Substitutions in an antibody Fv against Veg protein

The target is Veg protein from Bacillota: MGDNNILKQIKSDLDSFVGQEVKLKANQGRRKIIERQGVLESTYPKVFVVKVEGNQTPRRMSYSYADVLTETVEIEIKKNQMKIGCITV

The starting antibody Fv, with VH and VL each numbered sequentially, is: VH: QVQLVQSGAEVKKPGASVKVSCKGSGYTLTNPFLHWVRQAPGQRLEWIGEIILNVGAAKYNQKFKGRVTLTVDISASTAYMELSSLRSEDTAVYYCAREAVLEGGDSIDIWGQGTLVTVSS VL: DVVMTQSPLSLPVTPGEPASISCRSSQSLDNGFFPSYLNWYLQKPGQSPQLLIYGASNRASGVPDRFSGSGSGTDFTLKISRVEAEDVGVYYCMQDRYFPLTFGQGTKVEIK

Structure prediction before any mutation:
């Protein structure tokens, strides 16, 4: 499957979970992985928006579907513990 | 410090289009969400949509779907709202507004001065 | 769309007296995870709106202590402990939990 088809699949998976609570792990550099909780707020053609916990301050963050594919960000749906971007049959 | 400066007042006929600009300083450094809101005379504020400035992705109030287009020119630090097929009920002051990072969460905080668009036959 | 209903719509006050404005939403603005998605704005005559309160109860930077917000779920209140002349204008509640973002009708505060 080509990268463009994989990105479309990532978007399609996220579309079905808009409004759900999520866990995010973001790579802040080689030494630091930041895990945060939030809500998948919306999806756009190339990006999605999550409202996440900050340092006591919730923030709206955007990530590309390519960020999920490259594991620059990992997103997991809390309800079913599904990690998006791990495409299986 | 972010400031938003909008283009000047416009008078249009029904069926025409209008494009309002919103030039900012300090775009995209802390929160890239820019909103458009209008206020018709004697009416409440009405959300038109939002654009993510560093990506150009936009979301619209369905009441305007098909008539409104939000864009951004990053090199000019300027966002645009274009509203087509104008009707008399589109007469309003149009605002651009930015979210700010605040202690208790992000919220719309910084507003442009407003652009009066008058639609008359 | 979430309907936001303010009360009263007109509020004449005497300087130095308290004022209270109610806002009710047609749906809960809480998700149990973040502060309530309810914000208050003041639009002074001839000016753009300005943020007063966000997350139901947090004062924006530079907003005087006489302004306070409270409430949760569907019922929210803005209080001005001692109204001053510069507080005149129209106050709006706004919800940012659901798209489209929606505002209340406004409450016009003016000096008697």
């Amino acid at each position: 499957m080509g990268d463009n088809n994989i990105l479309k699949q990532i978007k399609s998976d996220l579309d079905s979970f808009v409004g759900q609570e999520v866990k995010l792990k973001a790579n802040q550099g080689r030494r630091k992985i930041i895990e945060r909780q939030g809500v998948l707020e919306s999806t756009y053609p190339k990006v999605f928006v999550v409202k996440v916990e900050g340092n006591q301050t919730p923030r709206r963050m955007s990530y590309s579907y390519a960020d999920v594919l490259t594991e620059t960000v990992e997103i997991e749906i809390k309800k079913n513990q599904m990690k998006i971007g791990c495409i299986t049959v | 410090q972010v400031q938003l400066v909008q283009s000047g007042a416009e008078v249009k006929k029904p069926g025409a289009s209008v494009k309002v600009s919103c030039k900012g300083s300090g775009y995209t450094l802390t929160n890239p969400f820019l909103h458009w809101v209008r206020q018709a005379p004697g009416q409440r504020l009405e959300w038109i949509g939002e654009i993510i400035l560093n990506v150009g992705a936009a979301k619209y109030n369905q009441k305007f779907k098909g008539r409104v287009t939000l864009t951004v020119d990053i090199s000019a630090s300027t966002a645009y709202m274009e509203l087509s097929s104008l009707r008399s009920e589109d007469t309003a002051v149009y605002y651009c507004a930015r979210e700010a990072v605040l202690e208790g969460g992000d919220s719309i905080d910084i507003w442009g001065q407003g652009t009066l668009v008058t639609v008359s036959s | 769309d979430v309907v936001m209903t303010q009360s009263p719509l007109s509020l004449p006050v005497t300087p130095g007296e308290p004022a209270s404005i109610s806002c009710r939403s047609s749906q809960s603005l809480d998700n149990g995870f973040f502060p309530s998605y309810l914000n208050w704005y003041l639009q002074k005559p001839g000016q753009s709106p300005q943020l007063l309160i966000y997350g139901a109860s947090n004062r924006a930077s530079g907003v005087p202590d006489r302004f306070s917000g409270s409430g949760s779920g569907t019922d929210f209140t803005l209080k001005i402990s001692r109204v001053e002349a510069e507080d005149v204008g129209v106050y709006y509640c706004m919800q940012d939990r659901y798209f489209p973002l929606t505002f209340g009708q406004g409450t016009k505060v003016e000096i008697k």

Every structure here is a model, and every effect on binding is a computed estimate that no experiment has tested.

What happens with I to N at VH position 52 and F to L at VL position 34? The pair is predicted to be very harmful. In the starting design, VH I52 rests against target Y44, while VL F34, in CDR-L1, covers target G38, K51, V52, E53 and P58. The mutant cannot be placed reliably on the target. Losing nonpolar surface at both sites is a plausible cause, and the starting design remains the current lead.

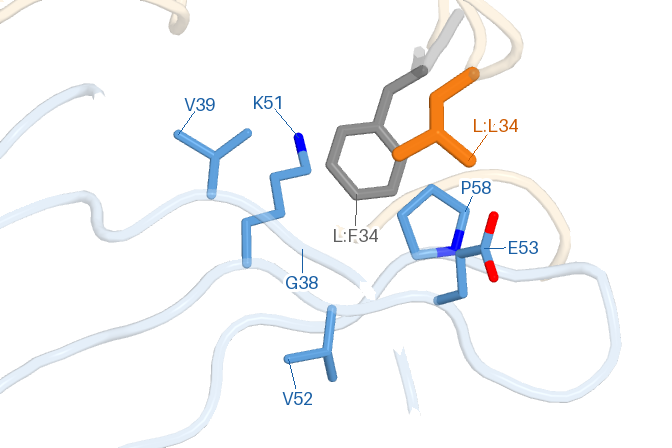
F to L at VL position 34, overlaid on the earlier pose near target G38, K51 and P58, with the old side chain gray, the new one orange and target residues blue. Throughout, dashed lines are the polar contacts of just the one model drawn; the discussion ignores those that don't recur across predictions.

How does E to S at VH position 103 fare alongside F to Q at VL position 34? This mutant is predicted to be harmful, and its position on the target is uncertain. VH E103 only grazes target T57 beforehand, so suspicion falls on trading the well-engaged VL ring for a polar amide, though neither substitution is isolated.

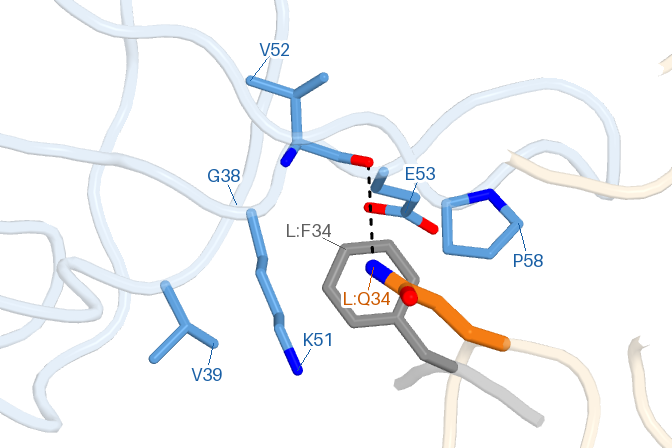
F to Q at VL position 34, beside target G38, K51, V52 and P58.

What about L to Y at VL position 101? The substitution is predicted to be helpful, and this mutant becomes the current lead. The CDR-L3 leucine has no consistent target contact, whereas the longer tyrosine just reaches target R60. VH V101 also gains packing against target R59, so the benefit may come partly from how the neighboring loops settle.

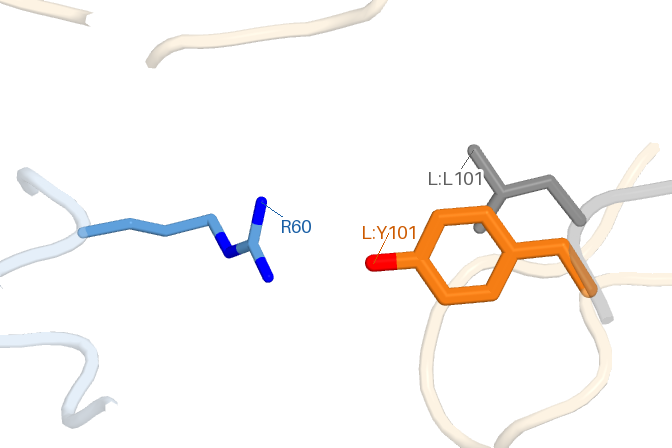
L to Y at VL position 101, beside target R60.

What follows from G to A at VH position 104 with F to D at VL position 34? The predicted effect is severely harmful, with no dependable bound arrangement. In the current lead, VH G104 brushes target P58, and VL F34 lies across a patch including target V39, V52 and P58. Aspartate is costly to strip of water and probably suits that nonpolar surface poorly, even with target K51 nearby. The alanine may also contribute.

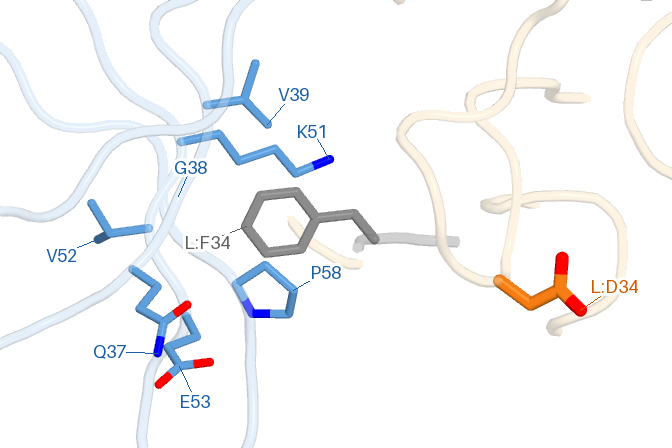
F to D at VL position 34, overlaid on the earlier pose near target V39, K51, V52 and P58.

How does VL respond to F to L at position 34 plus Y to S at position 37? Together they are predicted to be harmful. VL L34 meets target K51 and E53 but gives up the ring's contacts with G38, V39, V52 and P58. Where VL Y37 leans on target K51, serine forms a hydrogen bond, as does the backbone of VL D96. Packing also disappears between VH V101 and target R59, and between VL N31 and target V39. The new hydrogen bonds apparently cannot repay the lost surface.

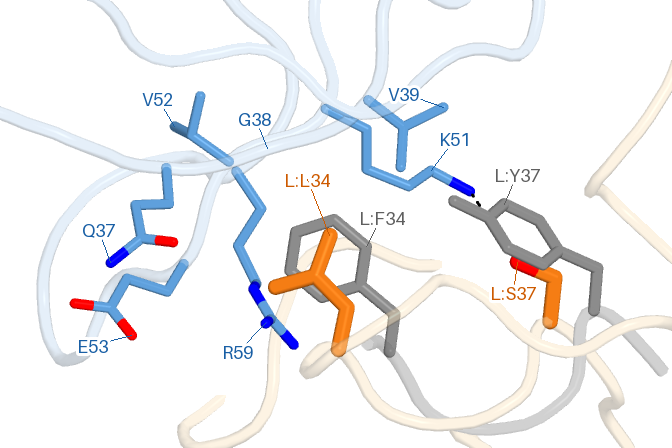
F to L at VL position 34 and Y to S at VL position 37, near target V39, K51 and E53.

What comes of D to E at VH position 106 and N to M at VL position 31? This combination is predicted to be helpful, and both substitutions join the current lead. VH E106, in CDR-H3, keeps the aspartate's salt bridge to target R59, lies against that residue and hydrogen bonds to the backbone of target R60. VL M31 retains the contact with target V39 and extends to G19. The VH E103 backbone also gains a hydrogen bond to target T57. Extra reach may help at either substituted site.

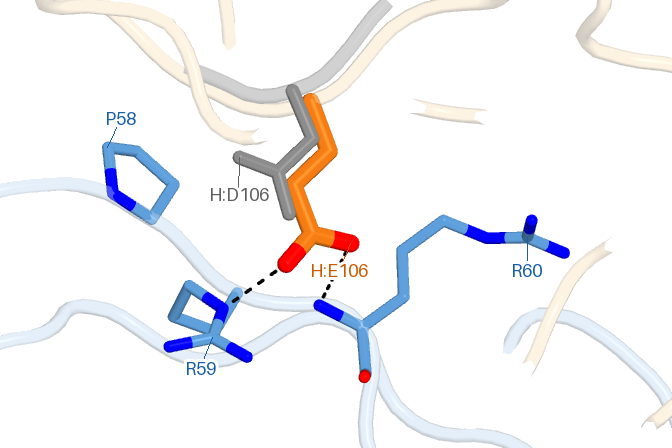
D to E at VH position 106, beside target P58, R59 and R60.

And if VH takes N to S at position 31 and G to K at position 104? The prediction is that the pair is helpful, so this mutant becomes the current lead. The contacts do not explain why. VH position 31 has no lasting target contact either way, the lysine skims target T57 and P58 just as glycine does, and VH E106 loses its packing against target R59.

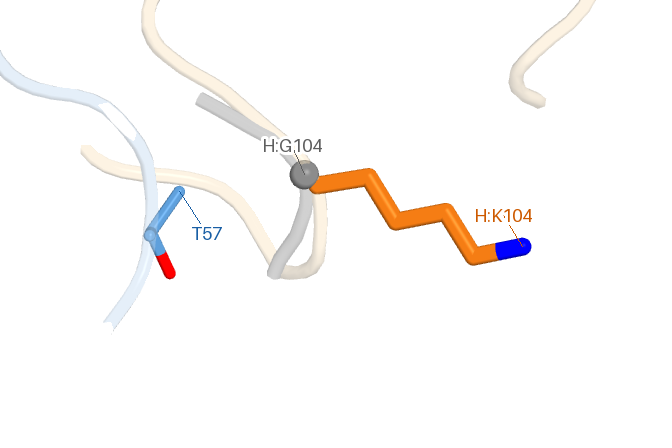
G to K at VH position 104, beside target T57.

Does L to M at VH position 34 make a difference? It is predicted to be harmless, with no real gain, and is not kept. Neither side chain steadily engages the target, and their similar size and nonpolar character probably make them interchangeable here.

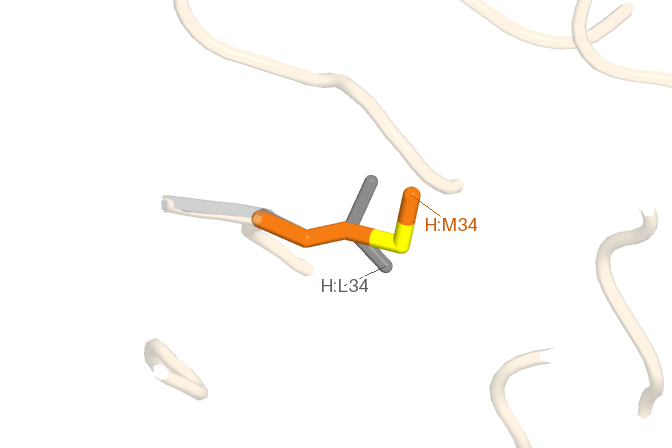
L to M at VH position 34, with no target residue close enough to show.

What does F to L at VL position 99 do? This substitution is predicted to be harmful. The CDR-L3 phenylalanine sits against target S42, which leucine scarcely reaches. A flat ring can make useful contact even with a small polar residue, and the shorter, branched leucine seems unable to fill the same space.

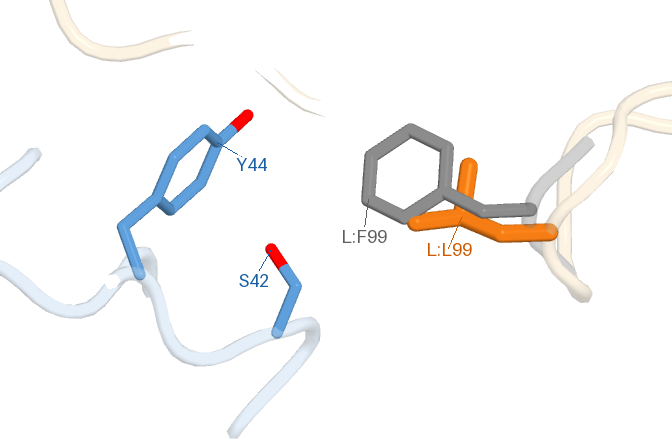
F to L at VL position 99, beside target S42 and Y44.

How about F to R at VL position 99, paired with E to D at VH position 99? The mutant is predicted to be very harmful. Arginine exchanges the ring's contact with target S42 for a hydrogen bond to target Y44. The shorter VH D99 keeps the salt bridge to target R60 but loses the packing against it. Target R60 also loses its salt bridge with VH E50 and its backbone hydrogen bond with VH E106. New contacts from VH E50 to target Y44 and VH V55 to target V47 appear too little to offset this disrupted network.

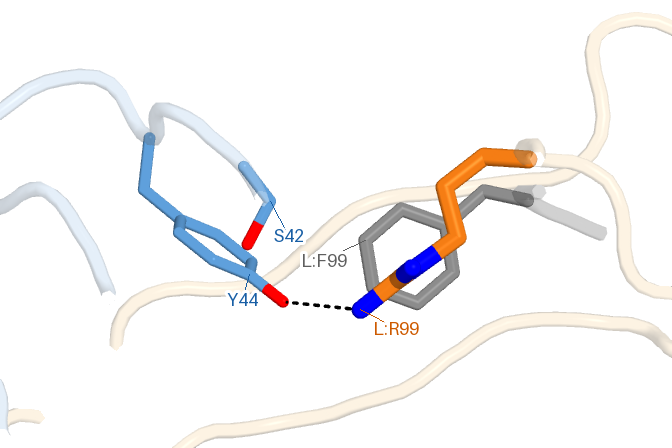
F to R at VL position 99, beside target S42 and Y44.

What does F to L at VL position 34 do by itself? Alone, it is predicted to be harmful. Leucine holds on to target V39, K51 and P58 but lets go of G38, V52 and E53, and the VH L102 backbone loses its hydrogen bond to target T57. With the substitution isolated, we can infer that nonpolar character is not enough here, and that the breadth of the ring matters.

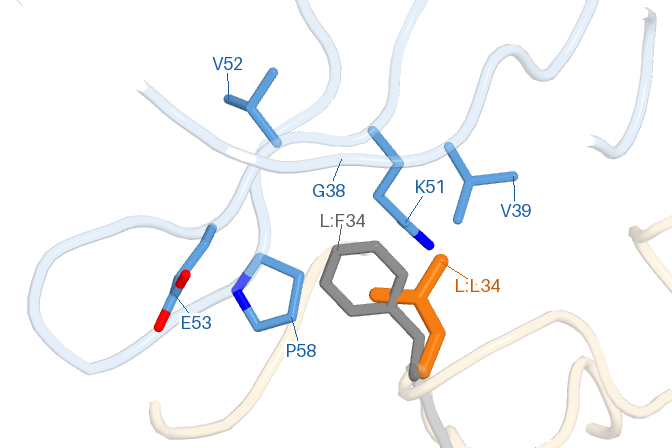
F to L at VL position 34, among target G38, V39, K51, V52, E53 and P58.

What if VH carries V to I at position 101 and S to A at position 107? These are predicted to be harmless, and the current lead stands. Isoleucine rests against target R59 as valine does, so its extra carbon seems to add little. Neither serine nor alanine at VH position 107 stays in contact with the target.

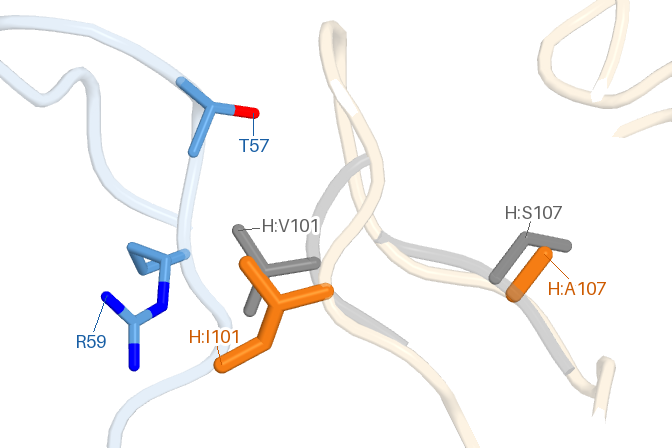
V to I at VH position 101 and S to A at VH position 107, with target T57 and R59.

Where do F to L at VH position 33 and K to N at VH position 104 take the design? They are predicted to be strongly harmful, and no convincing complex emerges. In the current lead, VH F33 in CDR-H1 lies against target V49 and R60, while VH K104 only brushes target T57 and P58. An aromatic face suits both valine and the flat end of arginine, making the lost ring the likelier cause, although the pairing leaves this unproven.

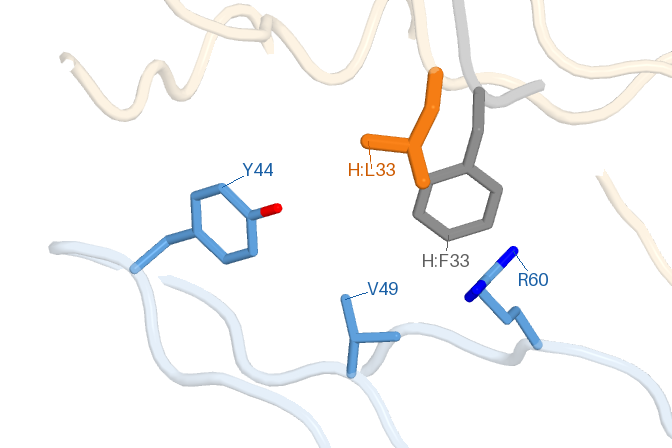
F to L at VH position 33, beside target Y44, V49 and R60.

How does S to A at VH position 107 combine with L to V at VL position 29? The predicted result is harmless but brings no advantage, so neither is carried forward. Both positions lack a stable target contact before and after, which probably explains their tolerance of modest substitutions.

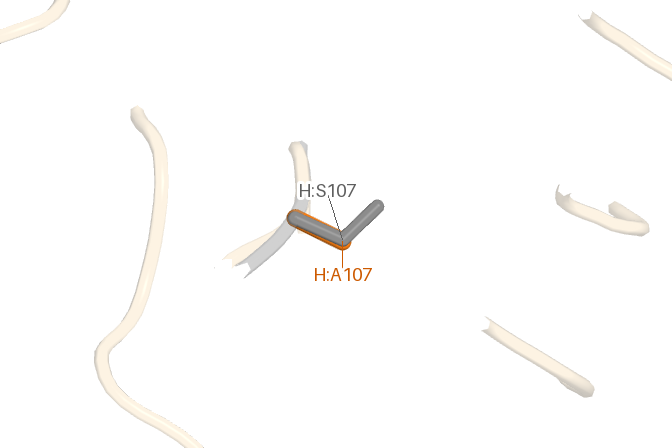
S to A at VH position 107, with no target residue near enough to draw.

What is the effect of L to R at VH position 102 with K to H at VH position 104? The pair is predicted to be harmless, leaving the current lead in place. VH position 102 hydrogen bonds to target T57 through its backbone, which arginine can do as readily as leucine. Histidine, like lysine, makes only glancing contact with target T57 and P58.

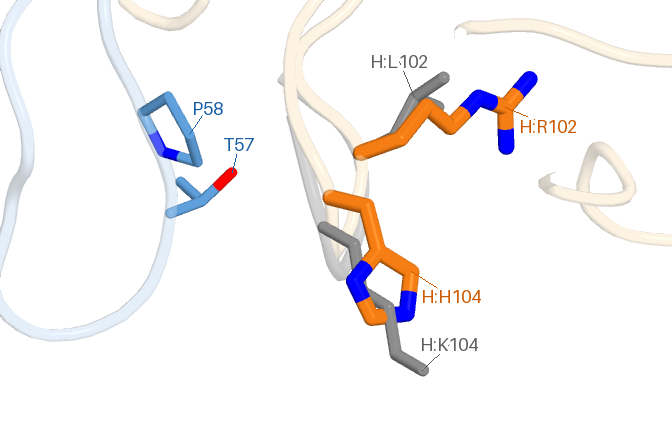
L to R at VH position 102 and K to H at VH position 104, beside target T57 and P58.

What about L to I at VH position 102 and E to I at VH position 106? On balance they are predicted to be harmless, and the current lead is unchanged. VH I102 loses the backbone hydrogen bond to target T57. VH I106 gives up glutamate's hydrogen bond to the target R60 backbone but spreads along P58, R59 and R60, while VH V101 loses its packing with target R59. The added nonpolar contact may roughly cancel the losses.

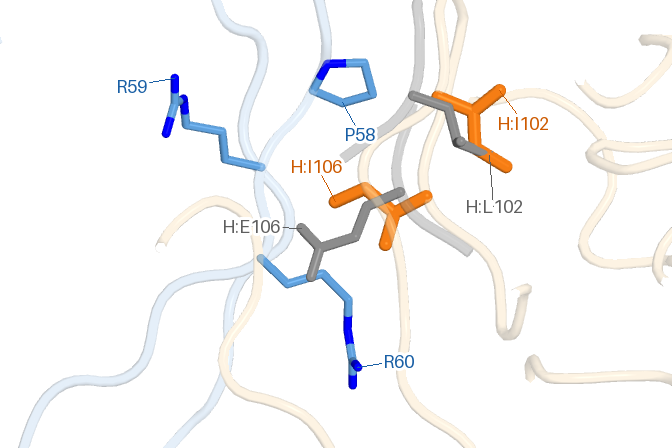
E to I at VH position 106 and L to I at VH position 102, near target P58, R59 and R60.

How do G to A at VH position 105 and F to R at VL position 34 fare? This mutant is predicted to be highly harmful and has no trustworthy placement. VH G105 lightly touches target T57 and P58 in the current lead, whereas VL F34 covers the broad patch around target V39 and K51. Arginine would remove the ring and bring positive charge near that lysine, and alanine might also restrict CDR-H3.

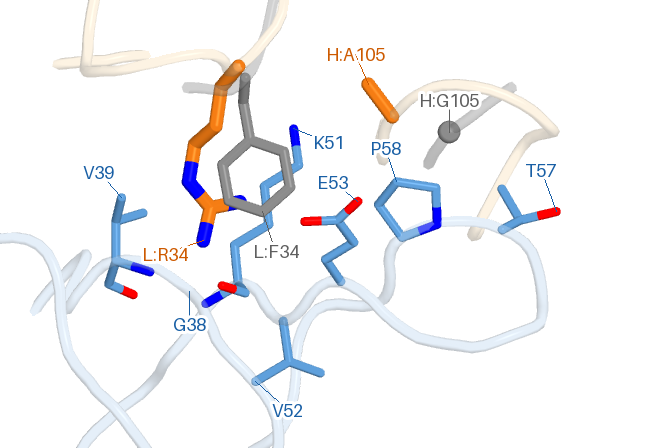
F to R at VL position 34 and G to A at VH position 105, overlaid on the earlier pose near target V39, K51, T57 and P58.

The best design overall carries N to S at position 31, G to K at position 104 and D to E at position 106 in VH, with N to M at position 31 and L to Y at position 101 in VL. It is predicted to be far better than the start, with moderate confidence in its modeled interface.

Its sequence is: VH: QVQLVQSGAEVKKPGASVKVSCKGSGYTLTSPFLHWVRQAPGQRLEWIGEIILNVGAAKYNQKFKGRVTLTVDISASTAYMELSSLRSEDTAVYYCAREAVLEKGESIDIWGQGTLVTVSS VL: DVVMTQSPLSLPVTPGEPASISCRSSQSLDMGFFPSYLNWYLQKPGQSPQLLIYGASNRASGVPDRFSGSGSGTDFTLKISRVEAEDVGVYYCMQDRYFPYTFGQGTKVEIK

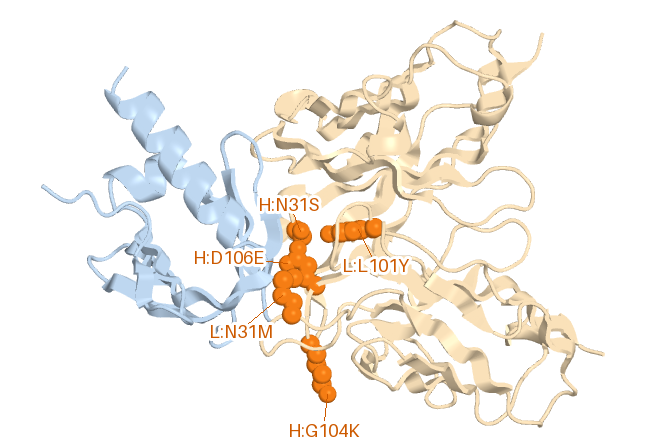
The whole final complex, with the target pale blue, the binder pale orange and side chains that differ from the start as orange spheres.

Against Veg, the predictions favor aromatic rings laid across the target's strands. The clearest case is VL F34, over the patch around target V39, K51 and P58, followed by VL F99 against target S42. VH F33, VL Y37 and the nonpolar VH I52 against target Y44 also look worth keeping, though that evidence comes from paired substitutions. Around target R60, the models favor glutamates at VH positions 50 and 99 for salt bridges, with tyrosine at VL position 101 nearby. Longer side chains at VH position 106 and VL position 31 are favored as a pair, as are VH S31 and K104.

The predictions leave room for variation at VH positions 34, 101, 102 and 107. They argue against shrinking the interface rings, replacing them with polar or charged side chains, or disturbing the acidic network around target R60.